# Side-chain replacements in a minibinder against a transcriptional regulator

The target was a transcriptional regulator, possibly a single domain of a larger protein.

Target sequence: MPIIIRLDALLAERKMTARELAQRIDITEANLSILKNGHAKAVRFSTLEAICRELKCQPGDLLGYEQER

Starting sequence of the 89-residue minibinder: SLSPEEKELIKDIREITEFYEDYVEDEDEDSEEPLEFMKKQILKIALKLIKLRGDSRLRRIRRRMKRTKKSDRKKQLRLMREFLRVARQ

Predicted starting complex, target first:
């Protein structure tokens, strides 16, 4: 049952590209792509904090739990 | 010393390798798709670095990574780490 990171919607709401976010939080685009595609098994709290800071959101806005159907 | 472009490519590989490590440590057999995604990304990025430097050692390690069986995750991780060690020289 995957934990997901809802980046697409937040990026669209903030009118920010994935590339711009990656630059602001000092991670590579490949790193962010792994997070965005749900391929990360873990994520550091420091990464979550940086994303929330730049997208002006709470962790609960970013993280979701979606049952597979 | 490493150029800015080389540093960025090495950072790419290092960060992907860290995600790969998480899967090796948990021995999760249901996650072949993420591991193949990461392998393809690393092979592509490694090729860019190899073209910048023309380093035969990096070419040999990349070939070994490409040929490593999906079931041998520990060997793949060791090769990714070896690539990084050589790339930073």
């Amino acid at each position: 049952m995957p934990i997901i990171i809802r980046l697409d919607a937040l990026l669209a709401e903030r009118k920010m590209t994935a590339r711009e976010l990656a630059q602001r939080i000092d991670i590579t685009e490949a790193n962010l792509s792994i997070l965005k595609n749900g391929h990360a098994k873990a994520v550091r709290f420091s990464t979550l904090e940086a994303i929330c800071r730049e997208l002006k959101c709470q962790p609960g806005d970013l993280l979701g739990y979606e049952q597979e159907r | 010393s490493l150029s800015p472009e080389e540093k960025e490519l090495i950072k790419d590989i290092r960060e992907i390798t860290e995600f790969y490590e998480d899967y090796v440590e948990d021995e999760d057999e249901d996650s072949e798709e993420p591991l193949e995604f990461m392998k393809k990304q690393i092979l592509k990025i490694a090729l860019k670095l190899i073209k910048l430097r023309g380093d035969s050692r990096l070419r040999r390690i990349r070939r070994r990574m490409k040929r490593t069986k999906k079931s041998d995750r520990k060997k793949q991780l060791r090769l990714m780490r070896e690539f990084l060690r050589v790339a930073r020289q």

The site comprised the target's helical residues Glu29, Ala30, Asn31, Ser33, Ile34 and Asn37, flanked by loop residues Asp26 to Thr28 on one side and His39 to Ala42 on the other. The binder met it with its first two helices and the loop between them.

All structures and binding effects described here were computed rather than measured, and they may be mistaken. Each step made one or two replacements in the incumbent, the best design up to that point, and was compared with it. Replacements always refer to the binder.

## The flanking loops of the site

Step 1 combined Asp26→Leu and Glu33→Phe, and the design ranked far lower. In the incumbent, binder Asp26 in helix 1 formed a salt bridge with target Lys41, while Glu33 in helix 2 rested against target His39. The variant could not be placed reliably on the target. Exchanging two carboxylates for hydrophobic groups probably suited this polar loop poorly, although the two effects could not be separated.

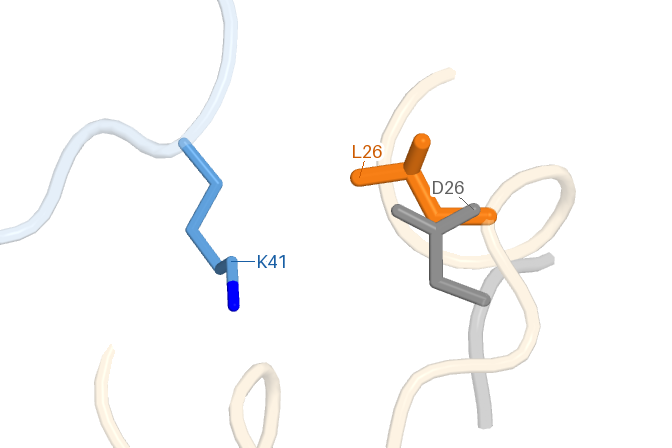
Asp26→Leu is shown near target Lys41, with the old side chain in gray, the new one in orange and target residues in blue. Here and below, any dashes link polar atoms that lie close in one sampled model; the description keeps to bonds found in a majority of the models.

Step 2, Asp12→Glu with Met38→Ile, was predicted to bind more tightly. In helix 1, the longer Glu12 gave up a hydrogen bond to target Thr28 but lay against both Thr28 and Ala30. In helix 2, Ile38 only grazed target Ile34 and His39, which methionine had contacted more fully. Binder Tyr23 also gained contact with target Ala40. The extra reach of glutamate may have helped, but neither replacement was tested alone. Both were carried forward.

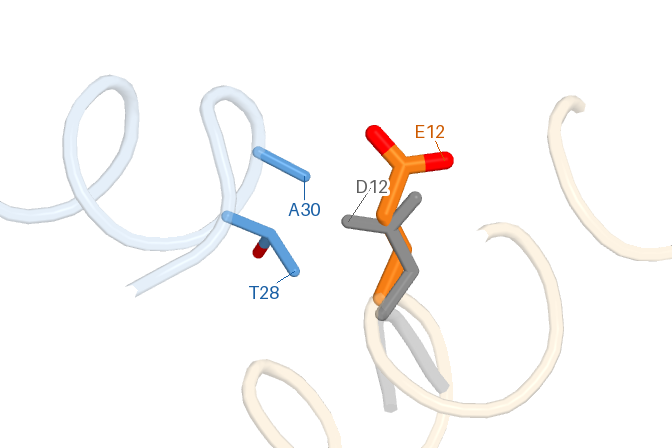
Asp12→Glu is shown with target Thr28 and Ala30.

In step 3, Glu8→Arg and Tyr23→His together decreased predicted affinity. Both lay in helix 1. Glu8 had brushed target Thr28, whereas arginine found no lasting partner. His23 kept tyrosine's hydrogen bond to the target His39 backbone and its contact with Lys41, but the smaller ring no longer covered His39 and Ala40. Binder Lys11 and Glu15 also lost packing against Thr28. These losses apparently outweighed a new salt bridge from binder Glu18 to target Arg44 and closer contact between binder Ile38 and target Ile34.

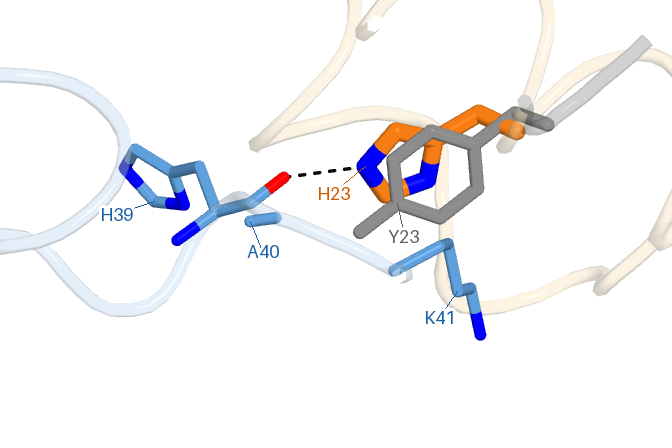
Tyr23→His is shown with target His39, Ala40 and Lys41.

## The target helix and its borders

Step 4 introduced Phe37→Pro, which was predicted to be strongly deleterious. The phenylalanine ring had extended from helix 2 across target Ile34, Asn37 and His39, and without it no dependable binding arrangement emerged. Proline offers much less surface and lacks the backbone NH that a helix uses for hydrogen bonding, so both packing and helix geometry may have suffered.

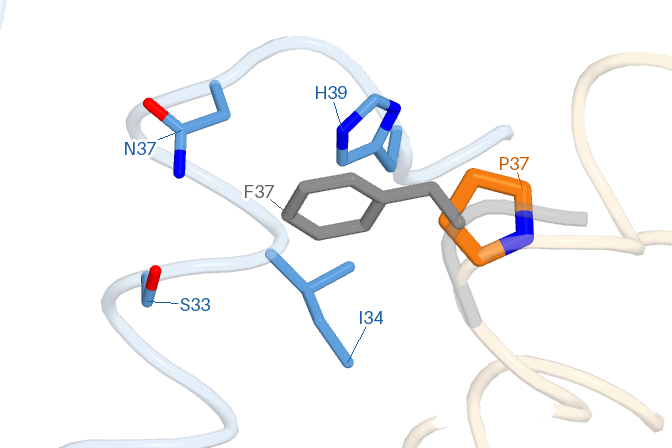
Phe37→Pro is shown with target Ser33, Ile34, Asn37 and His39.

With Glu15→Val and Glu33→Asp, the step 5 design ranked far lower. Glu15 in helix 1 had made hydrogen bonds to the backbone and side chain of target Thr28 and to Asn31, while lying against both residues. Valine's side chain can make no such bonds. Asp33 kept the charge beside target His39 but had less reach. The modelled complex was too uncertain to interpret, and this step alone could not apportion the loss.

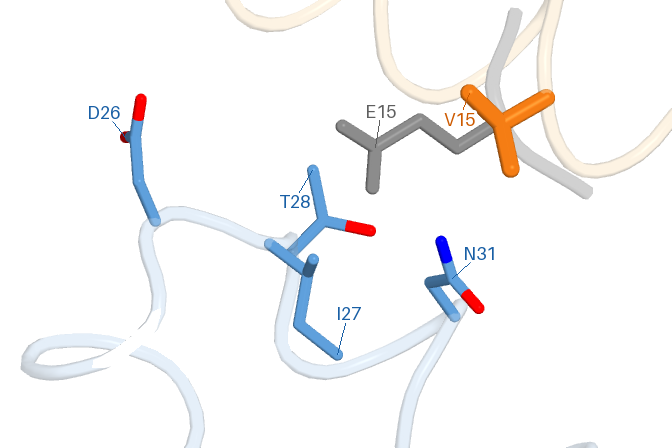
Glu15→Val is shown with target Asp26, Ile27, Thr28 and Asn31.

Step 6, Phe19→Asn, was predicted to be neutral. The helix 1 phenylalanine had touched target Asn31, Ile34, Leu35 and Ala40. Asparagine retained the Ile34 contact and added a hydrogen bond to Asn31. Elsewhere, binder Ile38 gained contact with target Ile34, while binder Ile16 lost it and Tyr23 lost target Ala40. The new interactions seemed to offset the lost hydrophobic surface, and the incumbent was retained.

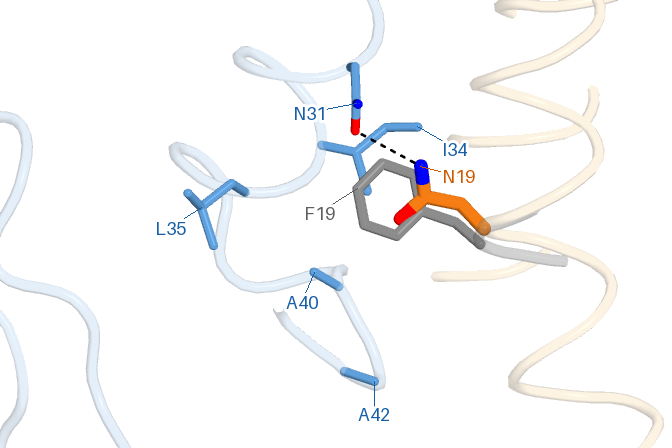
Phe19→Asn is shown with target Asn31, Ile34, Leu35, Ala40 and Ala42.

The Glu33→Leu replacement of step 7 was expected to hurt binding. Leucine did not maintain glutamate's contact with target His39, and binder Tyr23 again lost touch with target Ala40. Because it was made alone, this replacement suggested that glutamate suited the polar histidine better than a branched hydrocarbon did.

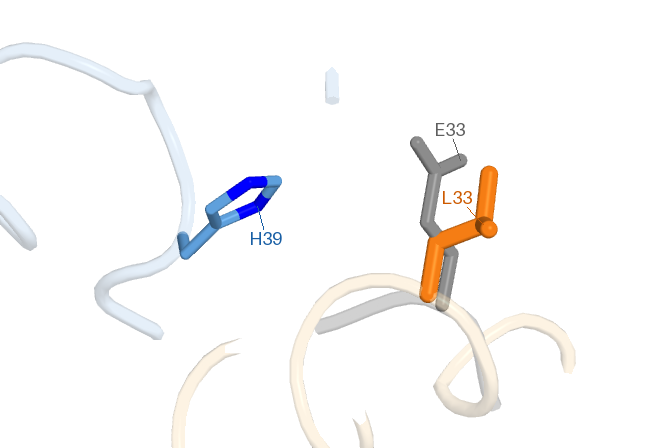
Glu33→Leu is shown with target His39.

Step 8 tested Glu15→Val alone, and predicted affinity decreased sharply. As in step 5, the binder had no well-defined position on the target. The valine was therefore sufficient for a loss of that size, probably because a short, nonpolar side chain could not replace the hydrogen bonds to target Thr28 and Asn31.

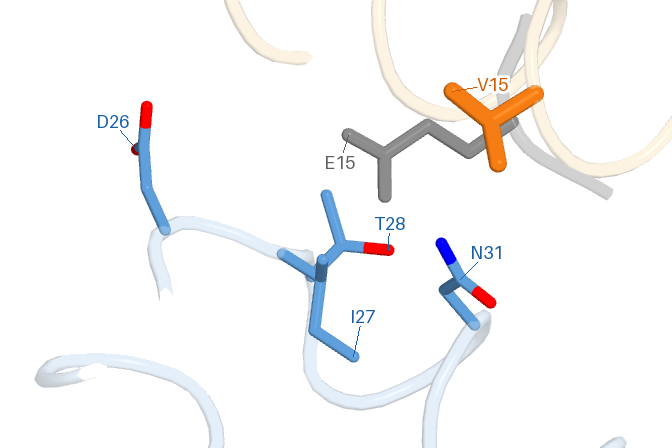
Glu15→Val is shown with target Asp26, Ile27, Thr28 and Asn31.

## The Thr28–Asn31 patch and the His39–Lys41 loop

Step 9 paired Glu12→Arg with Asp28→Glu, giving a design predicted to bind much more weakly. Glu12 had lain against target Thr28 and Ala30, and Asp28, in the binder's loop, had formed a salt bridge with target Lys41. No reliable complex was obtained. Glutamates often sit favorably near the start of a helix, where target Ala30 lay, so a bulky positive residue may have been a poor match. Lengthening residue 28 could also have disturbed its salt bridge.

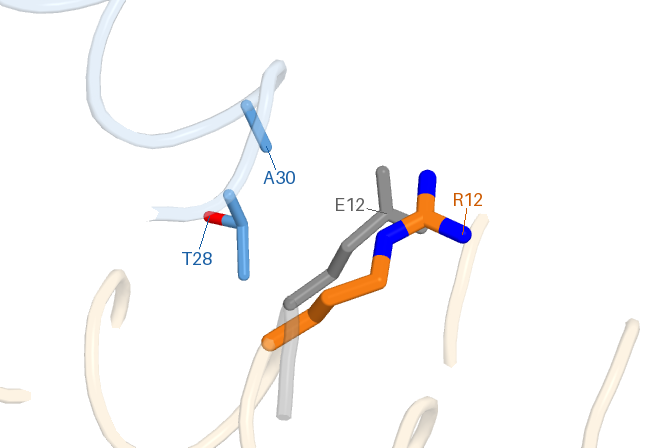
Glu12→Arg is shown with target Thr28 and Ala30.

In step 10, Tyr23→Phe and Glu33→Tyr ranked far below the incumbent. Phe23 still covered target His39, Ala40 and Lys41, but lacked the hydroxyl that had bonded to the His39 backbone. Tyr33 made no persistent contact with the target. The pair thus removed two interactions with His39, and preserved ring packing was apparently not enough to compensate.

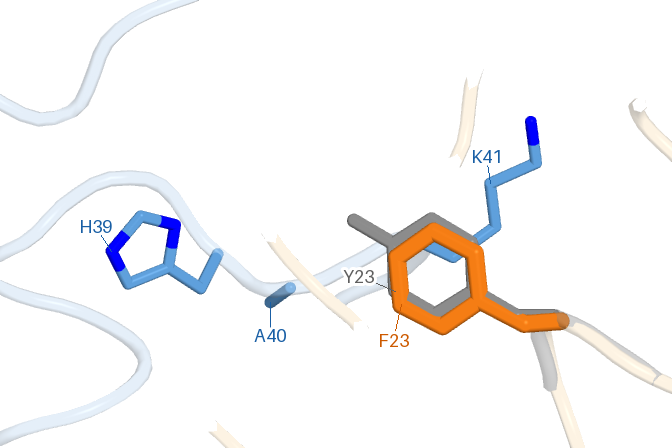
Tyr23→Phe is shown with target His39, Ala40 and Lys41.

Step 11 combined Phe19→Asn with Ile45→Ser, and predicted affinity increased. Asn19 again bonded to target Asn31 and touched Ile34, and binder Ile38 again gained contact with that isoleucine. Ile45 in helix 2 had only skimmed target Ala30, and serine had no consistent partner. Since Phe19→Asn alone had been neutral, the gain appeared to depend on Ser45, by itself or together with Asn19, but the contacts did not explain it. Both replacements entered the incumbent.

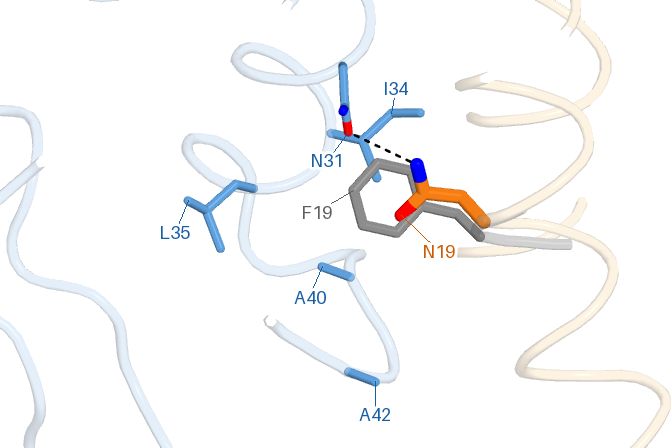
Phe19→Asn is shown with target Asn31, Ile34, Leu35, Ala40 and Ala42.

The step 12 pair, Glu12→Leu and Glu33→Gln, was predicted to be highly deleterious. It removed one negative charge beside target Thr28 and Ala30 and another beside His39, leaving the binder's placement unresolved. Leucine could in principle have packed against the alanine, but offered no polar group to the threonine or nearby backbone. Either replacement could have been responsible.

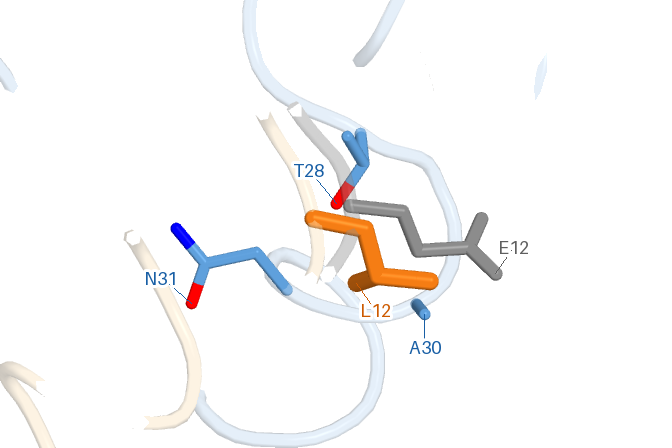
Glu12→Leu is shown with target Thr28, Ala30 and Asn31.

## Charged and aromatic side chains around the site

Lys11→Met, in step 13, was expected to hurt binding severely. The helix 1 lysine had formed a salt bridge with target Asp26 and a hydrogen bond to its backbone, while resting against Thr28. Methionine kept only the Thr28 contact. This single replacement indicated that the charged amino group mattered, and that a nonpolar chain of similar length could not stand in for it.

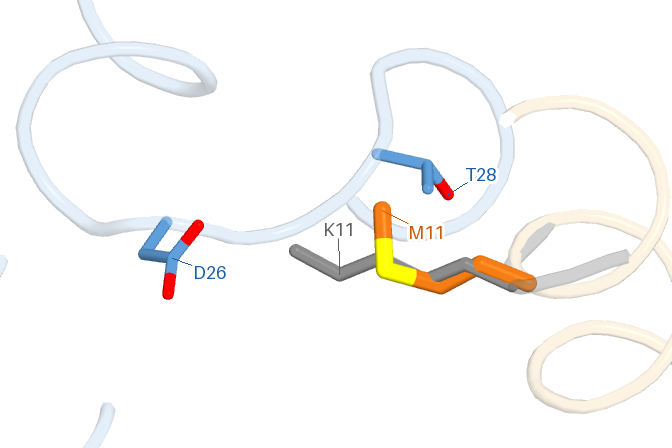
Lys11→Met is shown with target Asp26 and Thr28.

Step 14, Asp22→Gln with Glu33→Ala, was predicted to bind more weakly. Gln22 in helix 1 lay against target Lys41 as aspartate had, though without the complementary charge. Ala33 no longer held contact with target His39. That loss resembled step 7, but weaker attraction to the lysine may also have contributed.

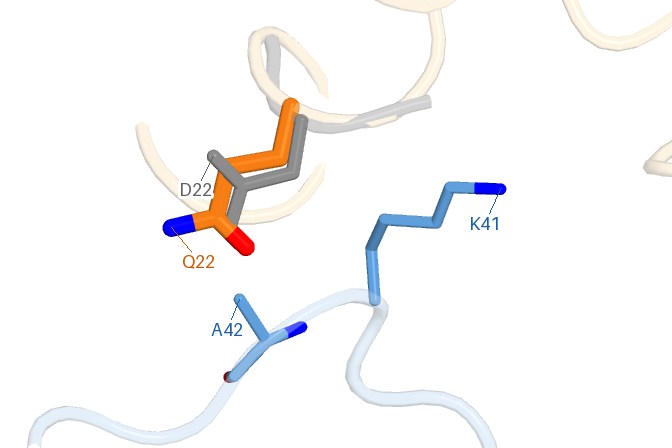
Asp22→Gln is shown with target Lys41 and Ala42.

Step 15 introduced Asp26→Glu and Glu33→Arg, and predicted affinity was essentially unchanged. Binder Glu26 still touched target Lys41 but no longer formed the salt bridge, and Arg33 had no stable contact with target His39. The contacts did not explain this tolerance, which showed that neither interaction was indispensable. Binder Asp22, Glu26 and Asp28 may together have kept enough negative charge around the lysine. The incumbent stayed in place.

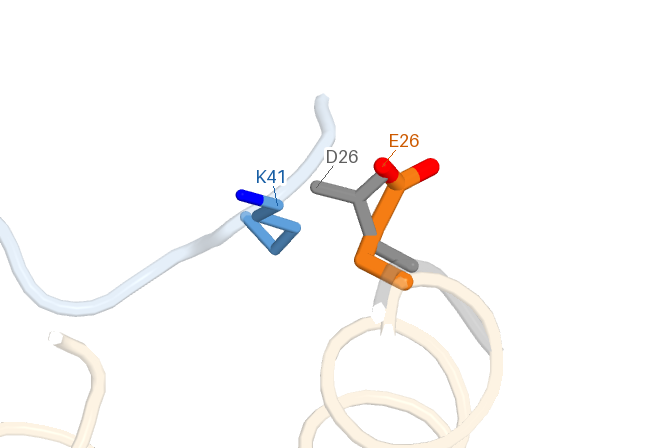
Asp26→Glu is shown with target Lys41.

In step 16, Tyr23→Gln together with Asp28→Gln ranked far lower. The first removed the ring that covered target His39 to Lys41 and bonded to the His39 backbone, and the second removed a salt-bridge partner of Lys41. The variant had no convincing position on the target. Glutamine can form hydrogen bonds, but supplies neither an aromatic face nor a charge, which plausibly left this loop poorly held.

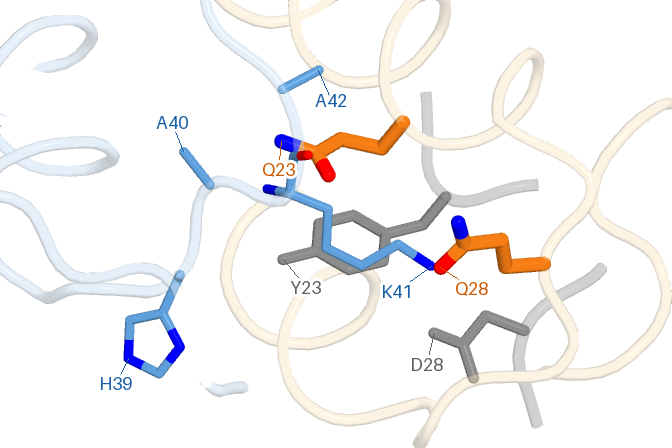
Tyr23→Gln and Asp28→Gln are shown with target His39, Ala40, Lys41 and Ala42.

For step 17, Glu12→Leu with Phe37→Tyr, predicted affinity fell steeply. Glu12 had contacted target Thr28 and Ala30, and Phe37 had covered Ile34, Asn37 and His39. The new complex was too uncertain for contacts to be assigned. Leu12 was shared with the similarly ranked step 12 design, making it a suspect, but it was never tested alone. The added hydroxyl at position 37 might also have fitted poorly.

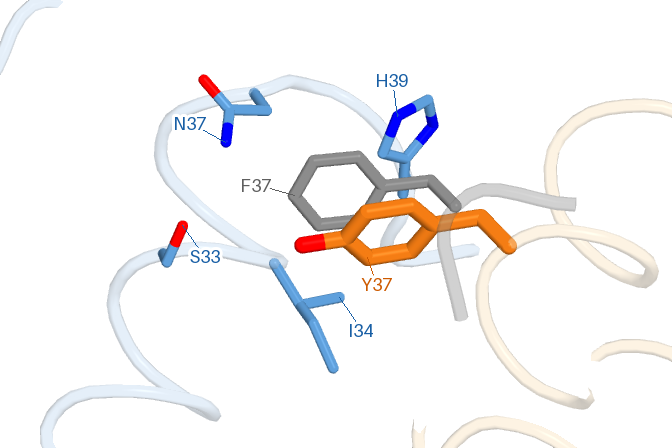
Phe37→Tyr is shown with target Ser33, Ile34, Asn37 and His39.

Step 18, Glu8→Tyr, was predicted to be beneficial. Where glutamate had made only glancing contact with target Thr28, tyrosine lay against it and formed a hydrogen bond to the Glu29 backbone. Binder Glu12 also gained a hydrogen bond to the target Ala30 backbone. A ring tipped with a hydroxyl seemed to suit this edge by providing both packing surface and a polar anchor. The replacement was kept.

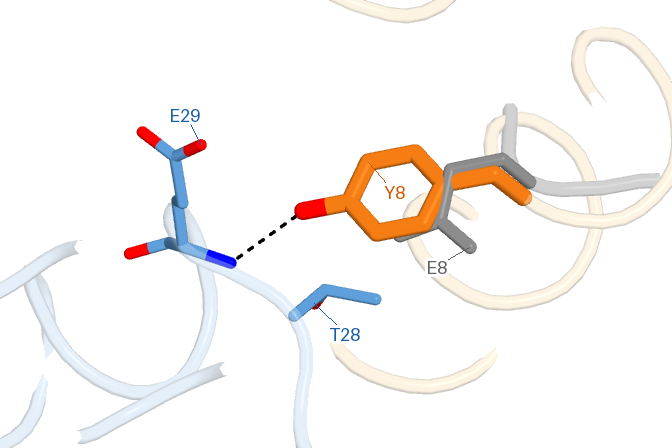
Glu8→Tyr is shown with target Thr28 and Glu29.

## The resulting interface

The step 18 design was the best overall. It carried Glu8→Tyr, Asp12→Glu, Phe19→Asn, Met38→Ile and Ile45→Ser, ranked far higher than the starting design and had a confidently predicted interface.

Final sequence: SLSPEEKYLIKEIREITENYEDYVEDEDEDSEEPLEFIKKQILKSALKLIKLRGDSRLRRIRRRMKRTKKSDRKKQLRLMREFLRVARQ

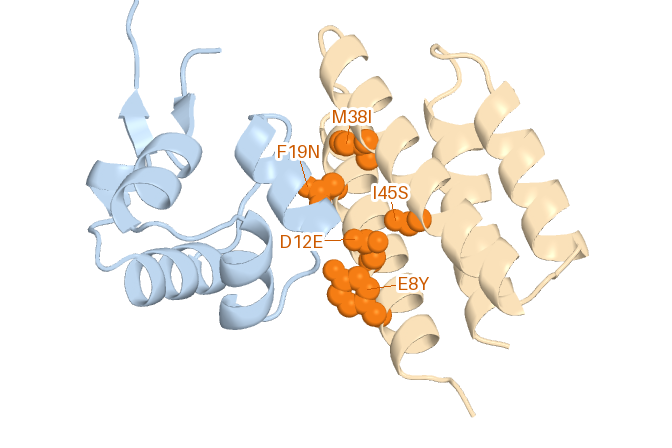
The final complex is shown with the target in pale blue, the binder in pale orange and side chains that differ from the start as orange spheres.

The predictions favored polar anchors from helix 1 along target Asp26 to Asn31. Single replacements supported a positive Lys11 opposite target Asp26, a hydrogen-bonding Glu15 at Thr28 and Asn31, and an aromatic Tyr8 reaching the Glu29 backbone. Glutamate was also preferred at binder position 12, although that evidence came from paired replacements.

Around target Ile34, the favored design used hydrophobic Ile16, Phe37 and Ile38, while position 19 accepted either a ring or an asparagine bonded to target Asn31. A small, polar Ser45 accompanied that asparagine. At the target's His39–Lys41 loop, the predictions favored Tyr23, with both its ring and its hydroxyl, and acidic residues at binder positions 22, 26 and 28. Glu33 beside target His39 was preferred to leucine, though arginine was tolerated alongside Glu26.

The clearest choices to avoid, according to the predictions, were nonpolar side chains at binder positions 11 and 15 and proline at 37. Paired replacements also argued, less directly, against leucine or arginine at 12, replacing Tyr23, and removing negative charge near target Lys41.